# A minibinder interface on RNA 2',3'-cyclic phosphodiesterase

The target was an RNA 2',3'-cyclic phosphodiesterase from Streptomycetaceae.

Target sequence: MRLFAAVLPPPAATVELAAAVAPLHALPGADQLTWTGRAGWHFTLAFYGEVEPETLPELYTRLGRAAHRNGAFQLRLKGGGTFSNRVLWAGASGGLPPMRRLAESAAAAGRRAGVSMEQHRVYTPHLTIARNRTDIDLAPYAAALATFEGQAWRAGELSLVRSNPPQPGVPGARPRYDTLTSWPLGE

Starting binder sequence: MEEYSDEAVALARKIMNNARKRAELEEFARSFGASPDEEALRALFVDELGLTEDEAEALVSLMAELR

Backbone model:
Amino acid sequence: MRLFAAVLPPPAATVELAAAVAPLHALPGADQLTWTGRAGWHFTLAFYGEVEPETLPELYTRLGRAAHRNGAFQLRLKGGGTFSNRVLWAGASGGLPPMRRLAESAAAAGRRAGVSMEQHRVYTPHLTIARNRTDIDLAPYAAALATFEGQAWRAGELSLVRSNPPQPGVPGARPRYDTLTSWPLGE
Amino acid sequence: MEEYSDEAVALARKIMNNARKRAELEEFARSFGASPDEEALRALFVDELGLTEDEAEALVSLMAELR
Repeated sequence: MRLFAAVLPPPAATVELAAAVAPLHALPGADQLTWTGRAGWHFTLAFYGEVEPETLPELYTRLGRAAHRNGAFQLRLKGGGTFSNRVLWAGASGGLPPMRRLAESAAAAGRRAGVSMEQHRVYTPHLTIARNRTDIDLAPYAAALATFEGQAWRAGELSLVRSNPPQPGVPGARPRYDTLTSWPLGE
Repeated sequence: MEEYSDEAVALARKIMNNARKRAELEEFARSFGASPDEEALRALFVDELGLTEDEAEALVSLMAELR
């Protein structure tokens, strides 16, 4: 299974982001982008890749401990950016130091369970809202998000999510996400 | 030796040009905590860049050729 650890924005935050994203569909070329469905919006903390079934029980145990050792924190959705004209993303502000600590704890949980994980990391949160397989310039899209700022919300859970890759040979297919388990963060 | 479709190779080259260098794609992967090995990179590129398996494999192969 392809797995990752994530923070999931609550419904109220996804409503705010949906309102900010809606006008982007009127921009030139919007219909050529692959838009992430609202139910798939997440901040990846650690990407485990393919995880074997025999590794899963230990990964579950380690993630539960990681969640308990990290306190809840506040986030808000803020701004947008791109990666190499291939990914359009929304940013975050607020409790970034505790979010980085949780991301490092999630990576450590993976390593302790036997998942090969990168050790040299600077975590910067981003929430993917669209992917670009074309030559369309994403800069106007990111600029339209530059003034977006949502209300603060409590990040109180660590989630383990299964990524289901796009179906082969289907143009415009998008990944599907299943939340397998969520753990409350500690105090 | 693996064969990739002409479209997969073309997309992989466009991504490589936009990222400019292998180091930029490796930094992207590091931001997710992903292993630098080829299997992990392929999985990440499918999931986070929305590539097909052929496109992701072509991209990883191009990264291995550049230094």

All structures and effects on binding described here were predicted by computation, and none was measured in an experiment.

## The flanks of the binder's central helices

The first candidate carried Val46Phe in helix 3, where valine had grazed the target's Arg2, Pro165 and Pro166. Predicted binding was reduced, and the starting design remained the running best. The candidate could not be placed on the target with confidence, so crowding by the larger ring was only a possible explanation.

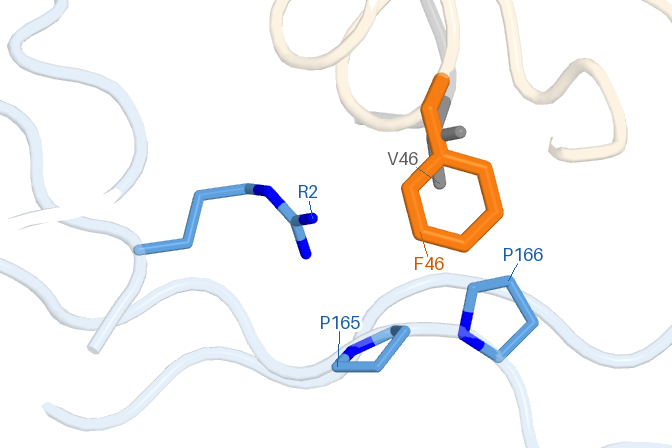
Val46Phe, with the old side chain in gray, the new one in orange and the target's Arg2, Pro165 and Pro166 in blue. Here and below, any dashes link polar atoms that lie close in one sampled model; the description keeps to bonds found in a majority of the models.

Lys21His/Asp37Asn changed a residue in helix 2 and one in the following loop, neither in steady contact with the target. Predicted affinity rose, and both changes were carried forward. His21 lay against the target's Ser84 and hydrogen-bonded to it through its backbone, while Asn37 just reached the target's Ser116. The binder's Glu24 also gained a bond to the Ser84 backbone. Better seating of helix 2 may have helped, but neither change was tried alone.

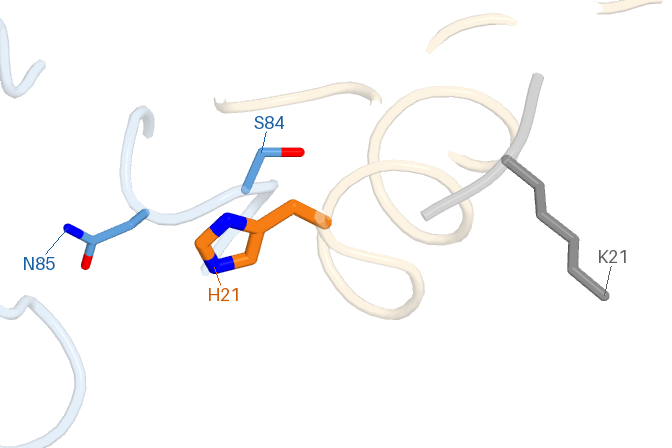
Lys21His near the target's Ser84 and Asn85, with the old binder laid onto the new pose.

Ser31Ala removed a hydroxyl from a helix 2 residue in light contact with the target's Val122, Tyr123, Thr124 and His126. The predicted loss was large, and serine was kept. Ala31 made a backbone hydrogen bond to the target's Arg121. The hydroxyl may have suited this polar loop, although the contacts did not explain so large an effect.

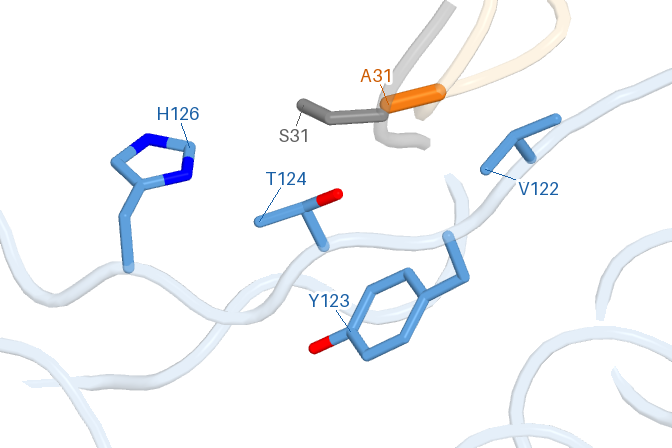
Ser31Ala beside the target's Val122, Tyr123, Thr124 and His126.

## Around the target's Glu50, Ser84 and Ser116

Ala43Gln lengthened a helix 3 side chain that rested on the target's Arg2 and Phe47. This candidate was predicted to bind more tightly and became the running best. Gln43 kept both contacts and added a hydrogen bond to the backbone of the target's Glu50. Its amide probably helped by reaching a polar partner unavailable to a methyl group.

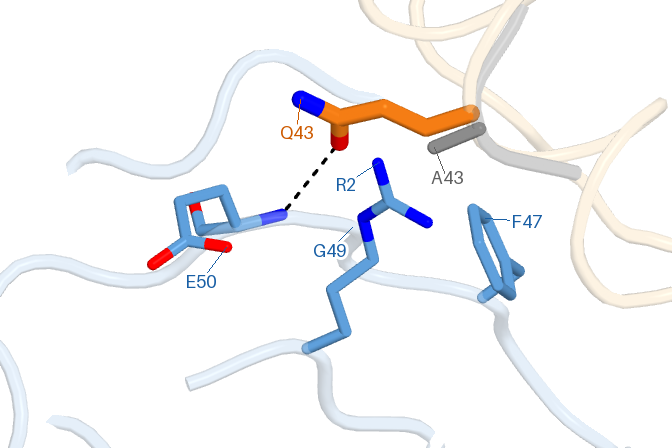
Ala43Gln among the target's Arg2, Phe47, Gly49 and Glu50.

His21Glu put an acid in place of the histidine lying against the target's Ser84. Predicted affinity fell, so His21 stayed. Glu21 made the same contacts with Ser84, which left the cause unclear. Elsewhere, the binder gained backbone bonds to the target's Arg131 and Arg133 but lost contacts made by its own Ile15, Leu25 and Ser35, suggesting a less favorable overall fit.

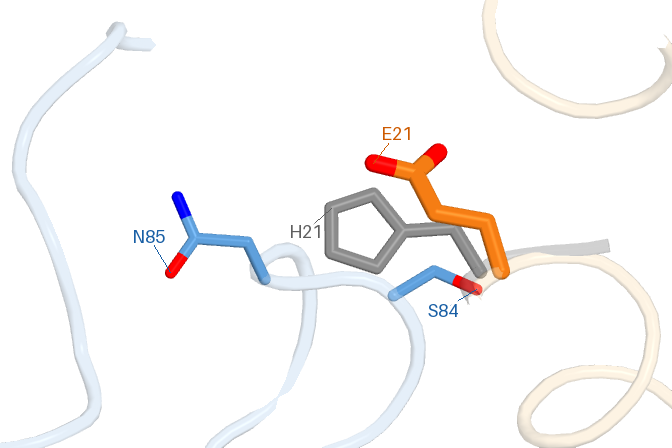
His21Glu next to the target's Ser84 and Asn85.

Pro36Val altered the loop after helix 2, where proline had brushed the target's Glu118. The candidate was predicted to bind more weakly and was set aside. Val36 touched the target's Ser116, Met117 and Glu118, but the binder's Ser31 and Ser35 lost hydrogen bonds to the target. Proline restricts the backbone and may have held the loop in a shape worth more than the added contact.

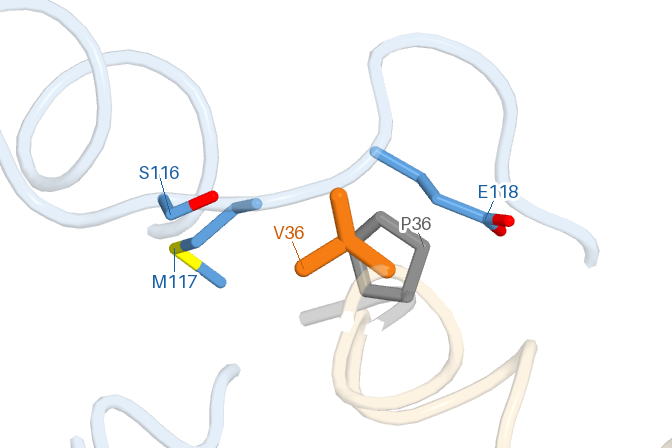
Pro36Val with the target's Ser116, Met117 and Glu118.

His21Leu/Gln43Ala replaced both the histidine at the target's Ser84 and the glutamine bonded to its Glu50. Predicted binding was greatly reduced, and neither change was kept. Leu21 preserved the Ser84 contacts, whereas Ala43 still met the target's Arg2 and Phe47 but lacked the Glu50 bond. Undoing the earlier change at position 43 probably contributed, while the share due to leucine was unknown.

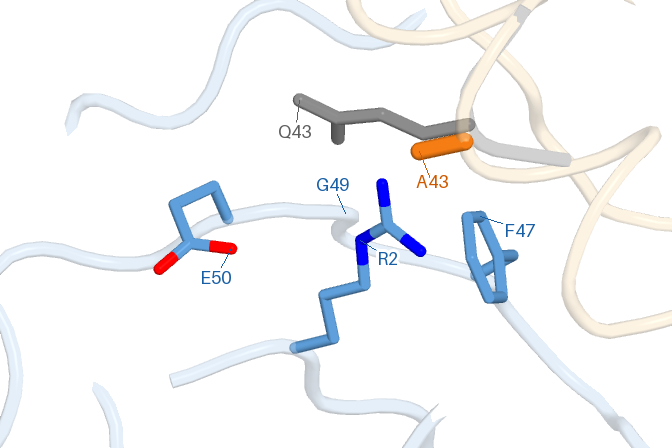
Gln43Ala among the target's Arg2, Phe47, Gly49 and Glu50.

## The surface around the target's Phe47

Phe32His exchanged rings at the end of helix 2. Phenylalanine had sat against the target's Thr44 and Phe47, with backbone hydrogen bonds to its Phe47 and Arg121. Predicted binding was improved, and His32 joined the running best. It kept those contacts, while the binder's Glu27 and Ser31 gained hydrogen bonds to the target's Thr124. The smaller, more polar ring may have let the neighboring helical turn settle more closely.

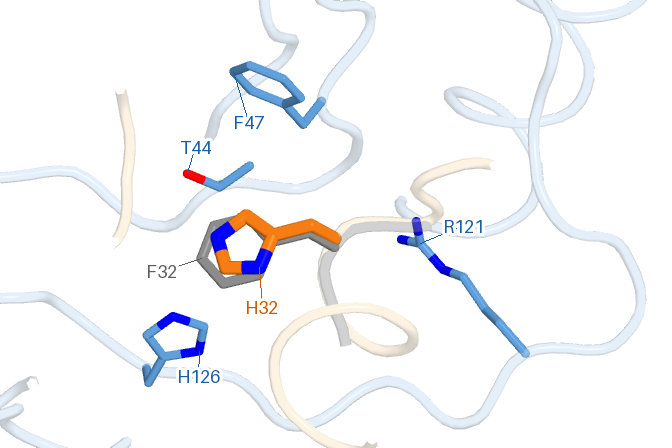
Phe32His with the target's Thr44, Phe47, Arg121 and His126.

Ala40Leu/Leu49Met changed two helix 3 residues, an alanine that skimmed the target's Phe47 and a leucine that leaned on its Arg86. The result was a predicted gain, and both were retained. Leu40 covered the target's Phe47 and Tyr48, and Met49 reached its Val87 as well as Arg86. In the binder's loop, Asn37 took over from Ser35 in bonding to the target's Ser116. Broader nonpolar contact was a plausible reason, though neither change could be credited separately.

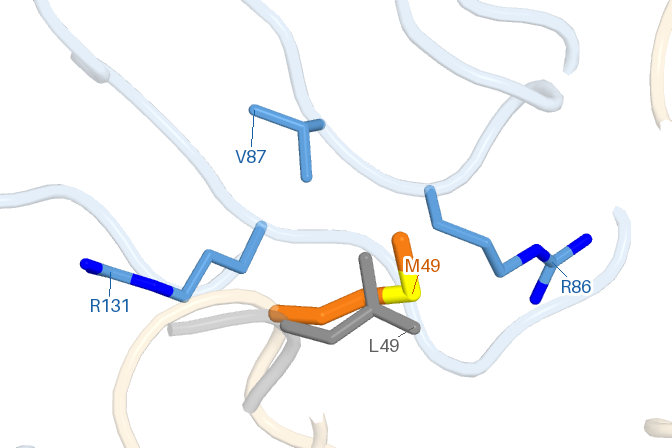
Leu49Met near the target's Arg86, Val87 and Arg131.

## Helix 2 and the charged contacts

Leu25Ala shortened a helix 2 residue whose backbone was hydrogen-bonded to the target's Ser84. Predicted binding was essentially unchanged, and the running best kept leucine. Ala25 made the same bond, as might be expected of a contact that did not involve the side chain.

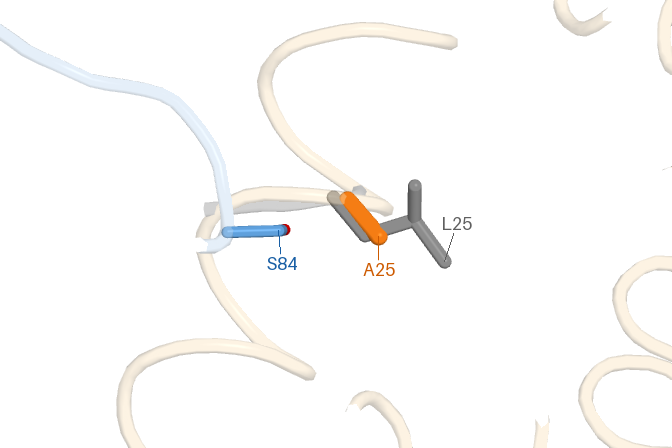
Leu25Ala beside the target's Ser84.

Glu24Ser/Asp47Arg replaced two acids. Glu24 in helix 2 had touched the target's Phe83 and bonded to its Ser84 backbone. Asp47 in helix 3 had lain against the target's Phe47, with a salt bridge to its Arg2 and a hydrogen bond to its Ser163. Predicted affinity fell sharply, and the pair was discarded. No reliable arrangement of the complex emerged. Repulsion between Arg47 and the target's Arg2 was a likely factor, but could not be separated from the loss of Glu24.

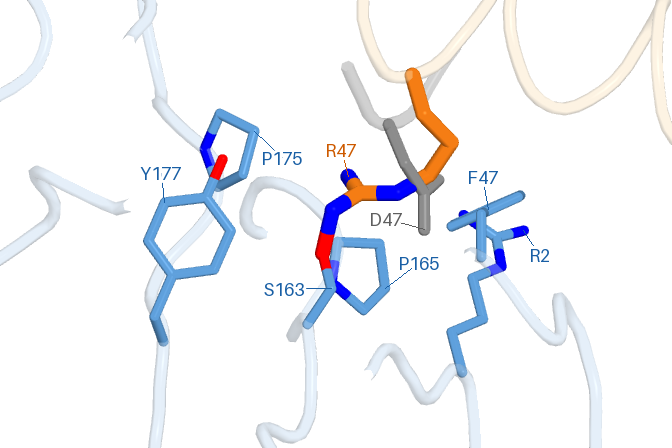
Asp47Arg with the target's Arg2, Phe47, Ser163 and nearby residues.

Glu53Gly removed a helix 4 side chain that had only marginal contact with the target's Arg2. Predicted affinity stayed about level, and the change was not adopted. Gly53 had no lasting contact with the target, while the binder's Gln43 gained a hydrogen bond to Arg2. The glutamate apparently added little at this stage.

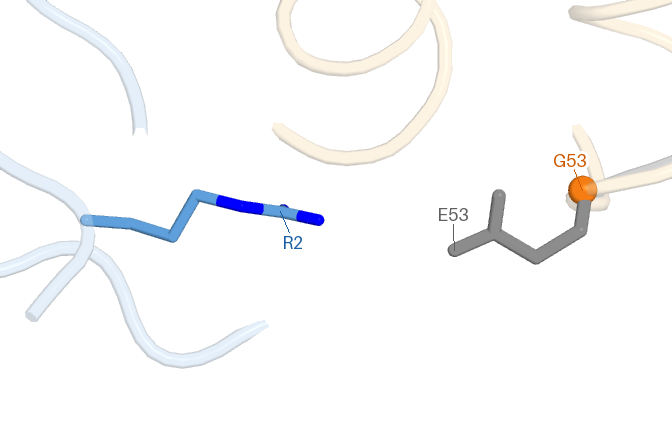
Glu53Gly and the target's Arg2.

Arg30Gln neutralized a helix 2 residue that formed a salt bridge with the target's Glu118 and a backbone bond to its His120, but also lay near its positively charged Arg121. There was no clear predicted gain or loss, so arginine remained. Gln30 instead rested on the target's Val122 and bonded to its backbone. These contacts, with relief from repulsion, may have offset the lost salt bridge.

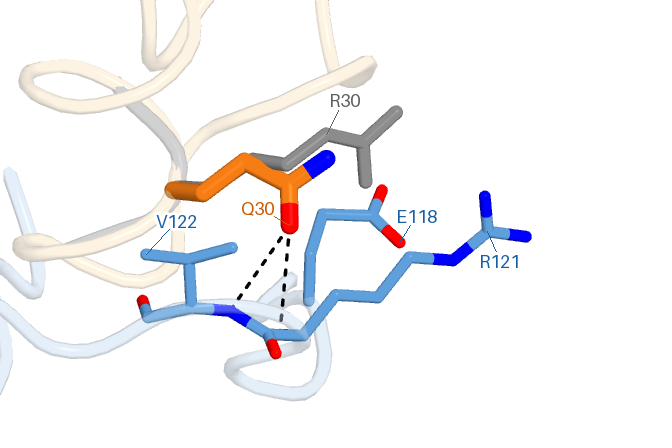
Arg30Gln near the target's Glu118, Arg121 and Val122.

## The central helices and the loop after helix 3

His32Phe/Gln43Tyr changed two neighbors of the target's Phe47. His32 had bonded to its backbone and touched the target's Thr44, while Gln43 had bonded to the target's Glu50. Predicted affinity was much lower, and the running best stood. Phe32 kept the packing but this time lacked the backbone bond. Tyr43 spread over the target's Arg2, Phe47, Gly49 and Glu50 without the Glu50 bond, and the binder's Glu27 let go of the target's Thr124. Added aromatic surface seemingly failed to replace these hydrogen bonds, though the effect could not be divided between the changes.

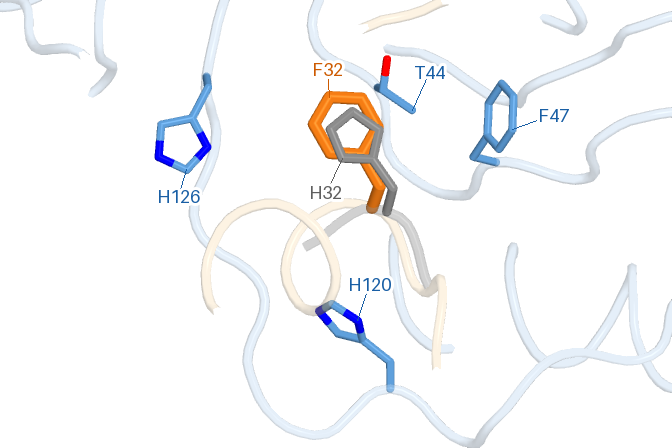
His32Phe with the target's Thr44, Phe47, His120 and His126.

Glu24Asp/Arg30Gln shortened the acid beside the target's Phe83 and Ser84 and again replaced the arginine paired with its Glu118. Predicted binding was about the same, and neither change was carried forward. Asp24 preserved the Phe83 contact and the Ser84 bond, while Gln30 met the target's Arg121 and Val122, now bonding to the Arg121 backbone. In this pairing, the shorter acid appeared able to do the same job.

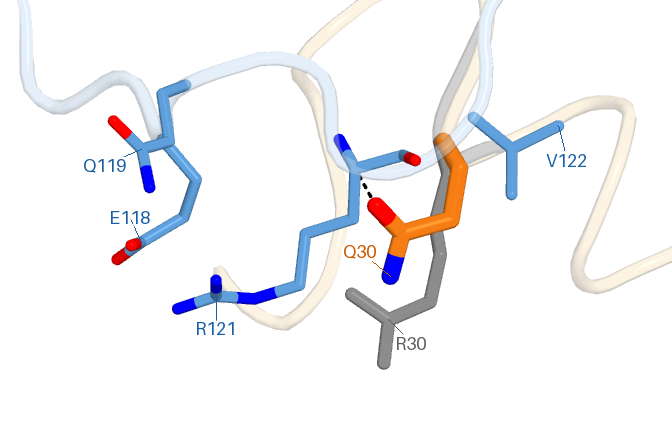
Arg30Gln beside the target's Glu118, Gln119, Arg121 and Val122.

Gly50Gln added a side chain in the loop after helix 3, where glycine had lightly touched the target's Arg131 and Arg133. Predicted affinity hardly moved, and glycine was retained. Gln50 hydrogen-bonded to the target's Thr34, contacted its Arg131, Pro166 and Pro175, and made a backbone bond to its Arg133. Losses elsewhere, including the bond from the binder's Glu48 to the target's His42, may have cancelled these additions.

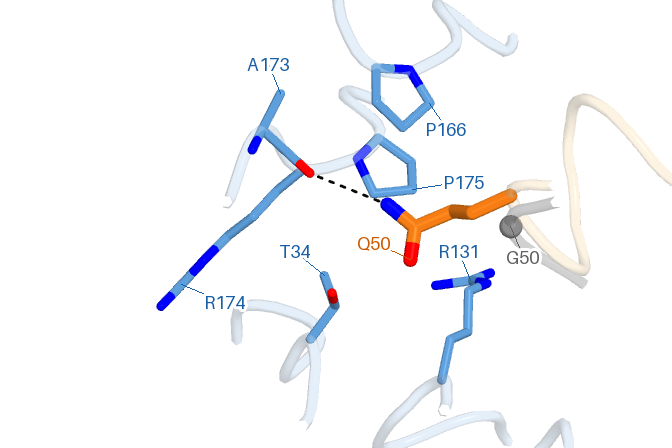
Gly50Gln among the target's Thr34, Arg131, Pro166 and Pro175.

Leu25Gln/Leu44Ile replaced the helix 2 leucine whose backbone bonded to the target's Ser84 and a helix 3 leucine pressed against its Phe47. The candidate was predicted to bind far more weakly and was dropped. Its position on the target was too uncertain to assign contacts. Since position 25 had tolerated alanine, a poor fit of the β-branched isoleucine against Phe47 was plausible, but glutamine could also have disturbed the binder's own packing.

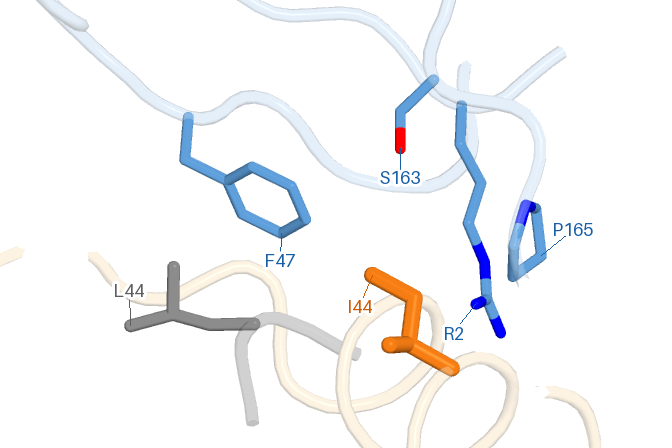
Leu44Ile near the target's Arg2, Phe47, Ser163 and Pro165, with the candidate laid onto the earlier design's pose.

## The interface as a whole

The best design overall combined Lys21His/Phe32His/Asp37Asn/Ala40Leu/Ala43Gln/Leu49Met. Its predicted affinity was far higher than that of the starting design, and its interface was modelled with confidence.

Final binder sequence: MEEYSDEAVALARKIMNNARHRAELEEFARSHGASPNEELLRQLFVDEMGLTEDEAEALVSLMAELR

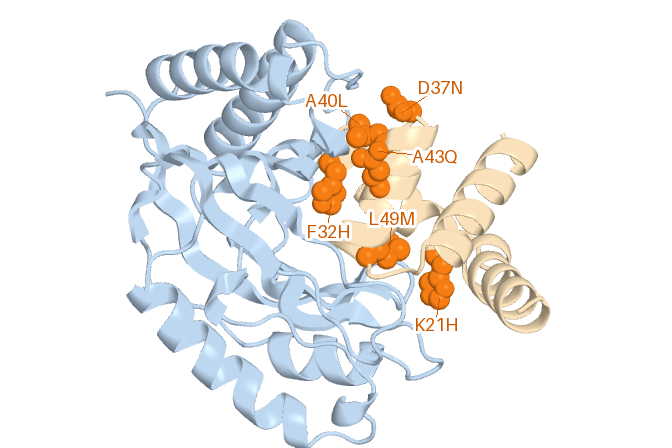
The final complex, with the target in pale blue, the binder in pale orange and the side chains that differ from the start as orange spheres.

The predictions favored a binder that surrounded the target's Phe47 with both nonpolar contact and hydrogen bonds. Histidine was preferred to phenylalanine at binder position 32, and glutamine to alanine at 43. Leucines at 40 and 44 and an aspartate at 47, paired with the target's Arg2, filled out this center, while Met49 extended it toward the target's Arg86 and Val87. Support for these four came only from paired changes.

Along the flanks, the predictions favored histidine at 21 against the target's Ser84, serine at 31 near its Thr124, and a loop with proline at 36. Asparagine at 37 bonded to the target's Ser116, though its contribution was never isolated. Binder positions 24, 25, 30, 50 and 53 each accepted at least one substitute with little predicted effect.

The predictions argued against phenylalanine at 46, glutamate at 21, alanine at 31 and valine at 36, and against the paired changes that removed Gln43, replaced Leu44 or reversed the charge at 47. They tended to favor added contact where the surrounding hydrogen bonds were preserved or replaced.